# Substitutions in a minibinder against a bacterial short-chain dehydrogenase/reductase

The binder covered an exposed β-strand edge and the helices flanking it on a bacterial oxidoreductase of the short-chain dehydrogenase/reductase family. Of the 71-residue binder's two strands and two helices, the second strand paired with that edge, while the first strand and first helix lay on either side.

Target sequence: MVALVNLAKRKFGKIDVLYNNAGIMPTATLAEDHRNEWQNMLNINVMGVLNGIPAVLPIMHEQGYGHILATDSVAGHIAYAGSAVYCGTKFAVRAIMEGLRQEELKHKIRSTIVSPGAVNTELYKSISDPKSAKDLVAAWQQTPDSALTPEDLAEAVVYAIGTPNLVSISEILIRPAGQEM

Starting binder: QKYKFDARIIYNPEDGIRFVILNLRQAPEEILDELREFLRLTIEVWNTPSDPEEIEEKLEEIIEEFEEIFN

Backbone model:
């Protein structure tokens, strides 16, 4: 991991941005006791972010600037029944990234989380109930403005990258306009 | 097309590693649209549950397409 980041630095000469888009969202009640899914969400959603940060920080400290971004979620602000562990991982990501922001002010390293609501992606395939996954896809096809797209997310990330150095966007919290929660 | 950014995608599904590393080099207005499209394609691949080997192939195709455009 560190070796791959150092190789990129040698080839590019510098590293301006690290963007981490980790996330899986299997859903189940806590009573169902899906321990392997819980552990996998912790490893992917939380440790995935932590695997990137220490790898780039020495380089960005030497440079005197950098920008570290991660995809979080509305689930980093509000917990939902059926997604309790997923929400816990996204609360953890929000807290870790705020800690990073405070620690790295003196090194002029910006940090941003992008916290989307519903996204029209293939994430529904991690839902263990095939009928629930199929019903979700059908609902999206009938209400095309009910979910964000990868283009919407990419636009938010690019906007955060493109601000002047003084302007540090800490969070972009975005939802489909009709999403209540 | 001589305006470009350098990008590297690092992917390791076992460790939750889904990173994009960027060198923006020169960031004139027109490369922001290309950066947006690069990120859109990459986010779309990562948000599609698939075999890790299939994901790696799609990510490699994205990098090759962008290297070809900017070389």
């Amino acid at each position: 991991m560190v070796a791959l980041v150092n190789l990129a630095k040698r080839k590019f000469g510098k590293i301006d941005v690290l963007y981490n888009n980790a996330g899986i969202m299997p859903t189940a009640t806590l009573a169902e006791d899906h321990r392997n899914e819980w552990q996998n969400m912790l490893n992917i959603n939380v440790m995935g972010v932590l695997n990137g940060i220490p790898a780039v920080l020495p380089i960005m400290h030497e440079q005197g600037y950098g920008h570290i971004l991660a995809t979080d979620s509305v689930a980093g602000h509000i917990a939902y029944a059926g997604s309790a562990v997923y929400c816990g991982t996204k609360f953890a990501v929000r807290a870790i990234m705020e800690g990073l922001r405070q620690e790295e002010l003196k090194h002029k390293i910006r940090s941003t989380i992008v916290s989307p609501g519903a996204v029209n992606t293939e994430l529904y395939k991690s839902i263990s109930d095939p009928k629930s996954a199929k019903d979700l896809v059908a609902a999206w096809q009938q209400t095309p403005d009910s979910a964000l797209t990868p283009e919407d997310l990419a636009e938010a990330v690019v906007y955060a990258i493109g601000t002047p150095n003084l302007v540090s966007i800490s969070e972009i919290l975005i939802r489909p306009a009709g999403q209540e929660m | 097309q001589k305006y470009k950014f350098d990008a590297r995608i690092i992917y390791n599904p076992e460790d939750g590693i889904r990173f994009v590393i960027l060198n923006l080099r020169q960031a004139p207005e027109e490369i922001l649209d290309e950066l947006r499209e690069f990120l859109r394609l990459t986010i779309e691949v990562w948000n599609t549950p698939s075999d890790p080997e299939e994901i790696e192939e799609k990510l490699e195709e994205i990098i090759e397409e962008f290297e070809e455009i900017f070389n």

All structures and outcomes here reflect a model's predictions, not laboratory measurements. Each candidate was made from, and compared with, the parent sequence, meaning the best binder up to that point.

## R40L and N47R

The candidate with R40L and N47R came out far behind in the prediction. In the binder's first helix, R40 had rested against target P150 and E151, while N47 had touched target T121 and formed a backbone hydrogen bond with E122. The candidate could not be placed reliably, leaving the new contacts and each substitution's role unknown.

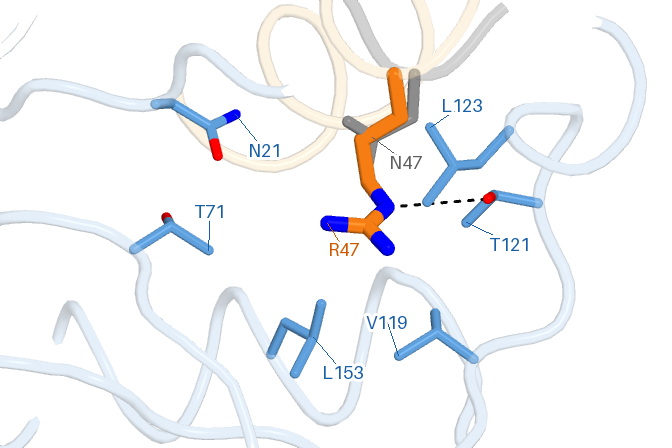
Binder N47R near target N21, T121 and L123, with the old side chain gray, the new one orange and target residues blue. The close-ups each come from a single predicted structure, whose polar contacts are dashed; the text goes by what most predictions agree on, which may be fewer bonds.

## F19D

F19D left the prediction essentially level. On the binder's pairing strand, F19 had lain against target M1, L18, N20, G48, N51 and G52. Aspartate no longer reached the last three but hydrogen-bonded to N20, and binder R36 gained a salt bridge to target E155. These polar gains may have offset the lost packing. The parent sequence was kept.

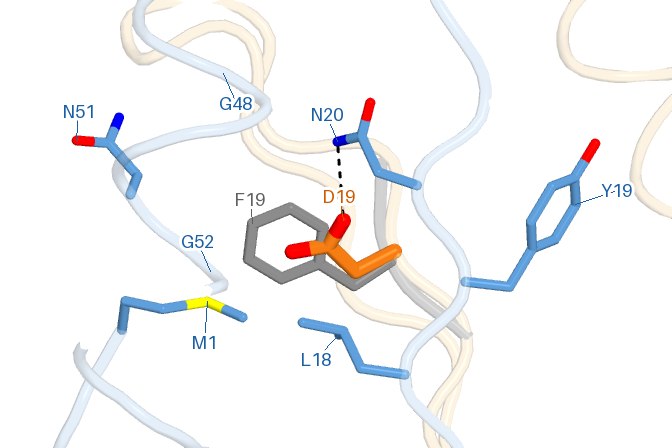
Binder F19D among target M1, L18, N20 and G48.

## A7G and L24N

Together, A7G and L24N were expected to give a much weaker binder, with no dependable placement. Binder A7, in the first strand, had only grazed target F12, whereas L24 had ended the pairing strand with packing and a backbone hydrogen bond to target D16. Both substitutions removed nonpolar surface and could have loosened the strands, but this candidate could not separate their effects.

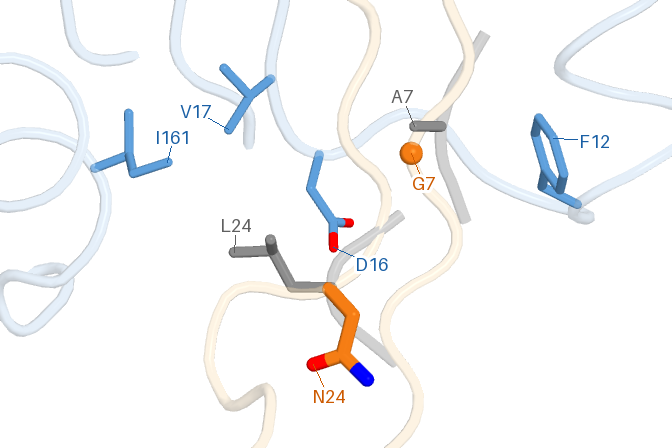
Binder L24N and A7G with target F12, D16, V17 and I161.

## R40K

R40K made little difference to the prediction and was not retained. Lysine lay against target P150 and E151 as arginine had, consistent with either long, positive side chain suiting this acidic spot. Elsewhere, binder I21 gained contact with target A8.

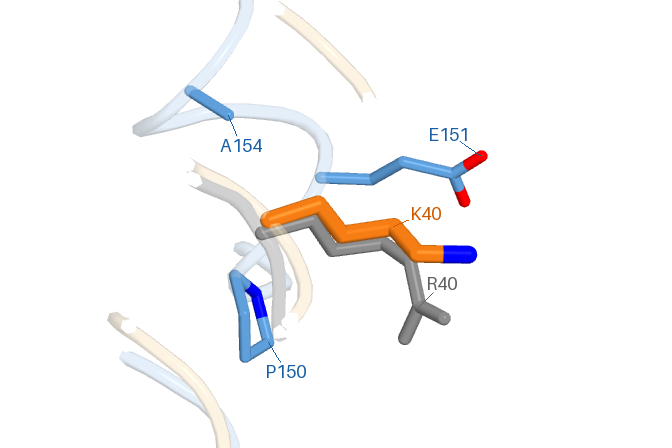
Binder R40K beside target P150, E151 and A154.

## R36L and W46F

With R36L and W46F, the candidate came out ahead in the prediction and became the parent sequence. Both first-helix positions kept their partners: binder residue 36 met target A154, E155 and V158, and residue 46 met target N21. Leucine plausibly suited the nonpolar alanine and valine, but unchanged contacts could not show which substitution helped.

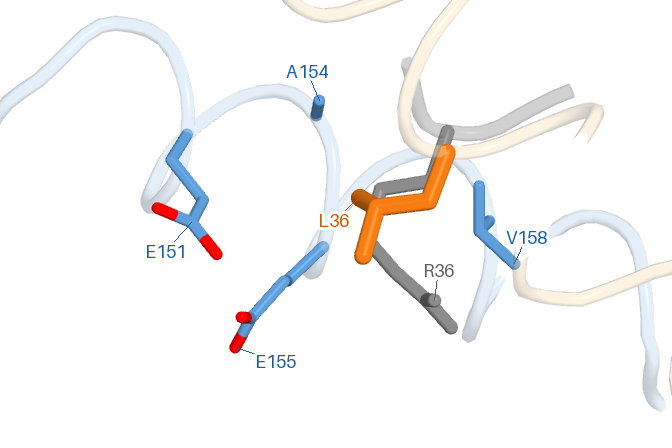
Binder R36L against target A154, E155 and V158.

## N23R

N23R was expected to make a stronger binder and was carried forward. Near the end of the pairing strand, asparagine had hydrogen-bonded to target K14. Arginine lay along target F12 and K14 and formed a salt bridge with D16, which its length and charge probably allowed.

Nearby, binder R25 gained a hydrogen bond to the backbone of target F12, and binder I21 reached target A8. Binder L24 lost a backbone hydrogen bond to target K14, while binder R8 no longer sat near the like charge of target K11. The benefit may have come from this whole rearrangement.

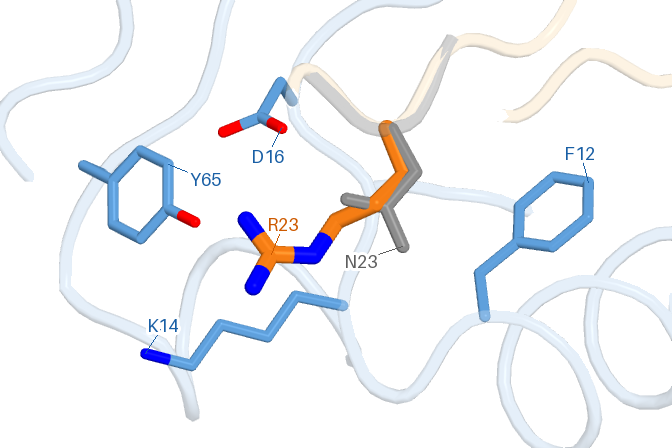
Binder N23R with target F12, K14 and D16.

## A7E and D15S

The prediction put A7E with D15S far behind the parent sequence. Binder E7 skimmed target F12 just as alanine had, and S15, in the loop between the strands, preserved the backbone hydrogen bond to target N51. The contacts did not explain the decline, and neither substitution was kept.

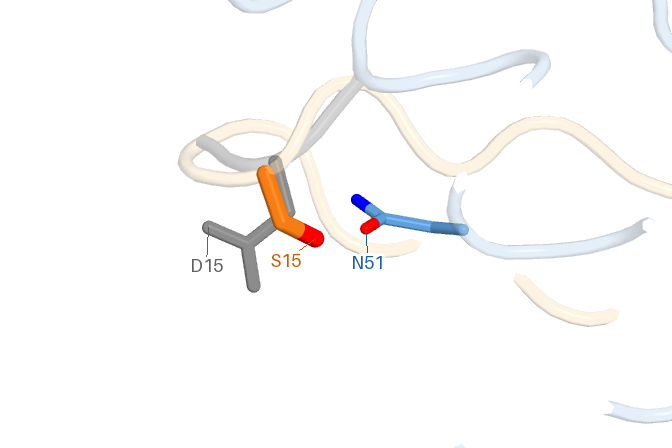
Binder D15S next to target N51.

## P28F and F70L

P28F with F70L came out ahead in the prediction, and both entered the parent sequence. Early in the binder's first helix, proline had touched only target G162, whereas phenylalanine covered V158, I161 and G162. Position 70, in the second helix, had no lasting target contact with either residue.

An aromatic ring on this nonpolar patch was a plausible source of the gain, although P28F was never tested alone. The gain came despite the loss of binder R23's salt bridge to target D16, and of packing by binder L35 and L39 on target V158 and V157, respectively.

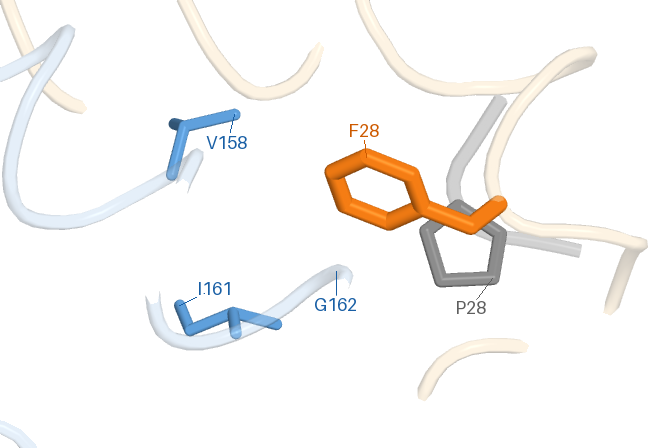
Binder P28F over target V158, I161 and G162.

## F19Q

F19Q was expected to yield a far weaker binder. Glutamine kept contact with target L18 and N20 and hydrogen-bonded to N20 and the G48 backbone, but lost the ring's packing on M1, G48, N51 and G52. The binder shifted, and its V20 stopped packing against target Y19. Since aspartate had been tolerated in an earlier parent sequence, the displacement seemed a likelier explanation than polarity alone.

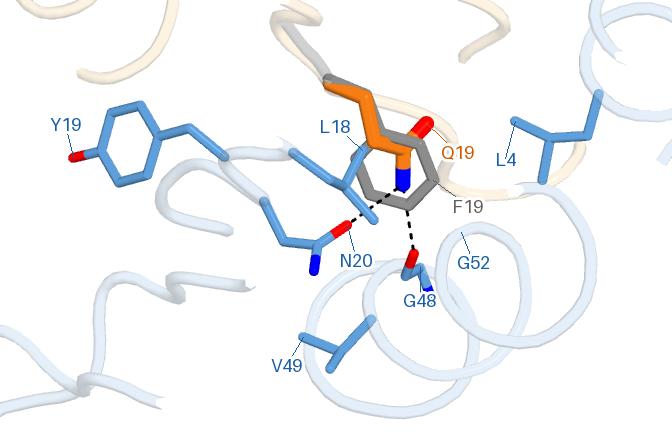
Binder F19Q near target L18, Y19, N20 and G48.

## D15T and F19M

Combining D15T and F19M produced roughly a tie in the prediction, so the parent sequence stood. Binder T15 kept the backbone hydrogen bond to target N51, a bond that needs no particular side chain. Methionine preserved part of the ring's footprint, on target M1, N20 and G52. Binder P49 gained packing on target L123, while binder R18 and V20 lost theirs on target N21 and Y19, respectively.

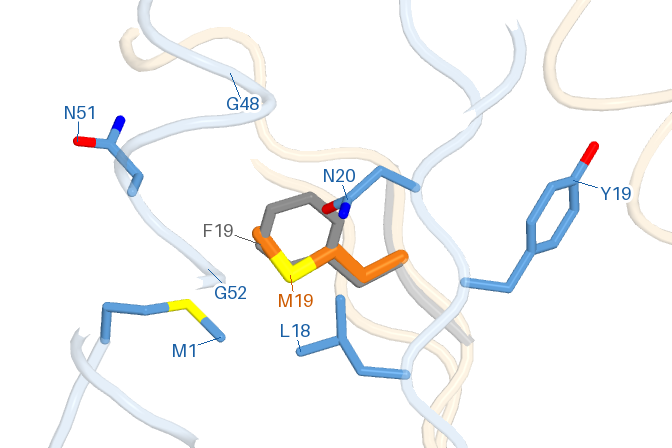
Binder F19M among target M1, N20 and G52.

## F19T and L36F

The F19T and L36F candidate was expected to bind about as well as the parent sequence and was not adopted. Threonine covered less than phenylalanine, touching target M1 and L18 and hydrogen-bonding to N20. Binder F36 added target E151 to leucine's partners, A154, E155 and V158. The changes may have been individually neutral or may have cancelled.

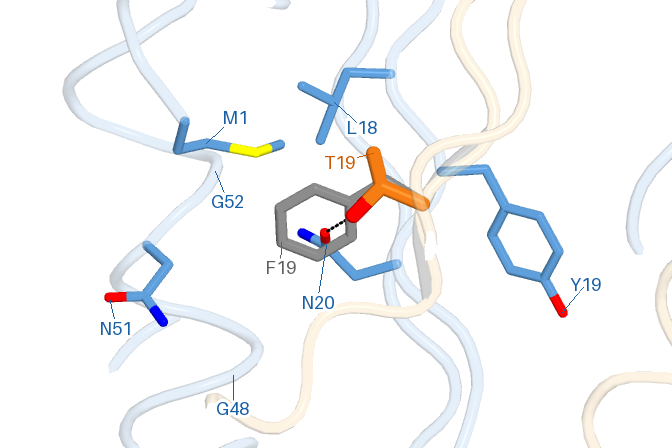
Binder F19T beside target M1, L18 and N20.

## R8E

R8E came out neither ahead nor behind in the prediction and was set aside. On the binder's first strand, glutamate rested on target A8 and F12 as arginine had, suggesting that the side chain's carbon stem mattered more than its charge. Binder I21 also gained contact with target L18.

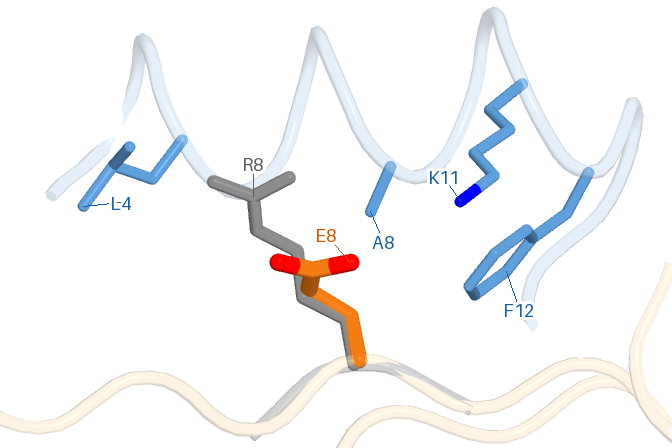
Binder R8E with target A8, K11 and F12.

## A7G

On its own, A7G fell far behind in the prediction. Binder residue 7 still only brushed target F12, and binder L35 regained contact with target V158, so the interface offered no explanation. Glycine's flexibility may have destabilized the binder's first strand. This substitution might also have sufficed to cause the earlier decline with L24N.

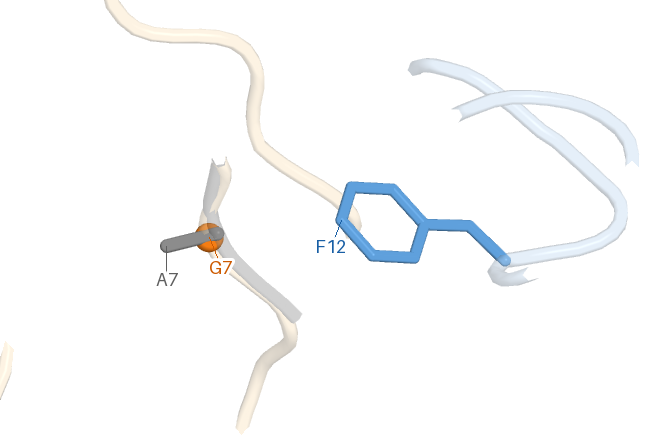
Binder A7G near target F12.

## S50E

Expected binding stayed about the same with S50E, which was not kept. Serine, in the loop after the binder's first helix, had made no persistent target contact. Glutamate brought a negative charge near target E122, but any repulsion at this margin appeared minor.

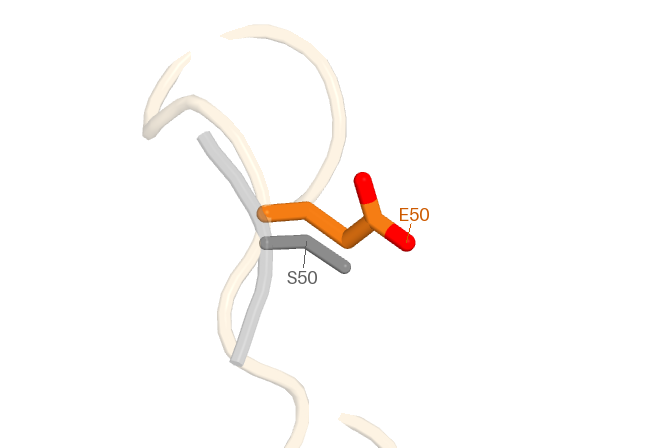
Binder S50E, with no target residue close enough to be drawn.

## G16L and R23H

A much weaker binder was expected from G16L with R23H, and the model found no convincing placement. Binder G16, at the start of the pairing strand, had lightly touched target A22, I44 and G48. Binder R23 had lain along target F12 and K14 and hydrogen-bonded to the F12 backbone. Leucine may have crowded a tight space, or histidine may have lacked arginine's reach; neither was tested separately.

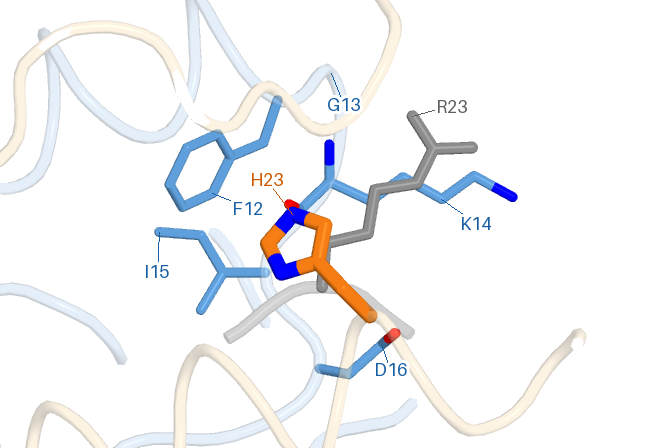
Binder R23H, laid onto the parent sequence's pose, beside target F12, K14 and D16.

## R8E and K58M

R8E with K58M drew level in the prediction, leaving the parent sequence in place. Binder E8 again kept arginine's contacts with target A8 and F12. Neither lysine nor methionine at position 58, in the second helix, steadily engaged the target. Binder R23 now lay near the like charge of target K14, without evident cost.

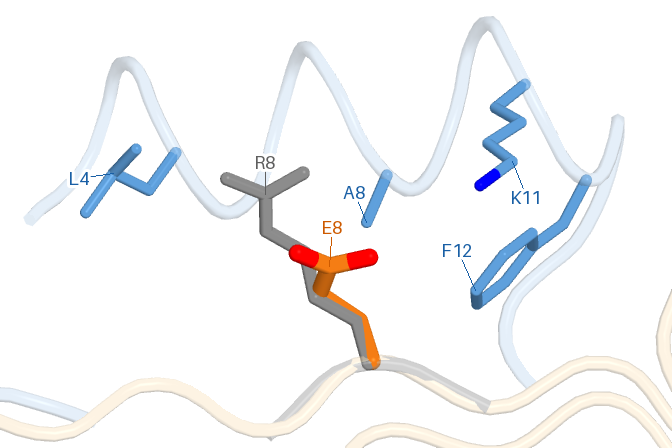
Binder R8E alongside target L4, A8, K11 and F12.

## The resulting design

The best design carried N23R, P28F, R36L, W46F and F70L. It came out far ahead of the starting binder in the prediction, with a confidently modelled interface.

Final binder: QKYKFDARIIYNPEDGIRFVILRLRQAFEEILDELLEFLRLTIEVFNTPSDPEEIEEKLEEIIEEFEEILN

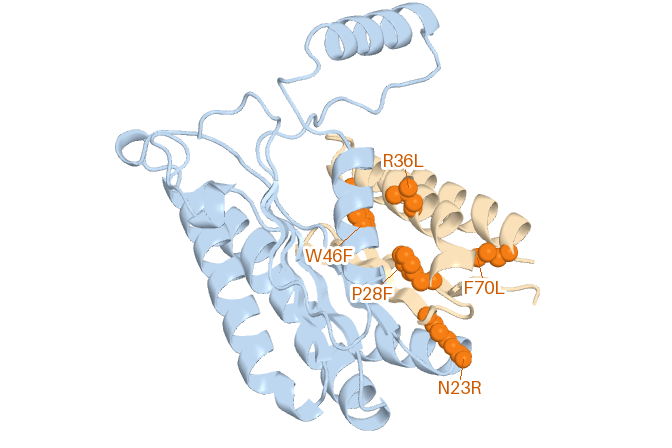
The final complex, with the target pale blue, the binder pale orange and side chains that differ from the start as orange spheres.

## What the predictions favored on this target

The modelled interface rested on backbone pairing of binder R18, V20, L22 and L24 with the target's edge from D16 to N21. Beside it, binder I10, I17 and I21 supplied nonpolar packing around target M1, L4, V5, A8, F12 and I15. Arginine was favored over asparagine at binder position 23, near target F12 and K14, although its salt bridge did not persist. At position 19, phenylalanine covered the most surface, yet aspartate, methionine and threonine were tolerated, the last two in paired substitutions.

Along the target helix from P150 to G162, the predictions favored designs with nonpolar side chains: phenylalanine at binder position 28 and leucine at 36, alongside the original I43, with phenylalanine at 46 against target N21. The new residues arrived in pairs, so individual credit remained uncertain. Position 40 accepted arginine or lysine, and position 8 accepted either charge.

The clearest substitutions to avoid were A7G and F19Q, each predicted to weaken binding greatly on its own. The pairs R40L with N47R, A7E with D15S, and G16L with R23H were also strongly disfavored. Keeping alanine at binder position 7 and glycine at 16 was therefore the cautious choice, however little either touched the target.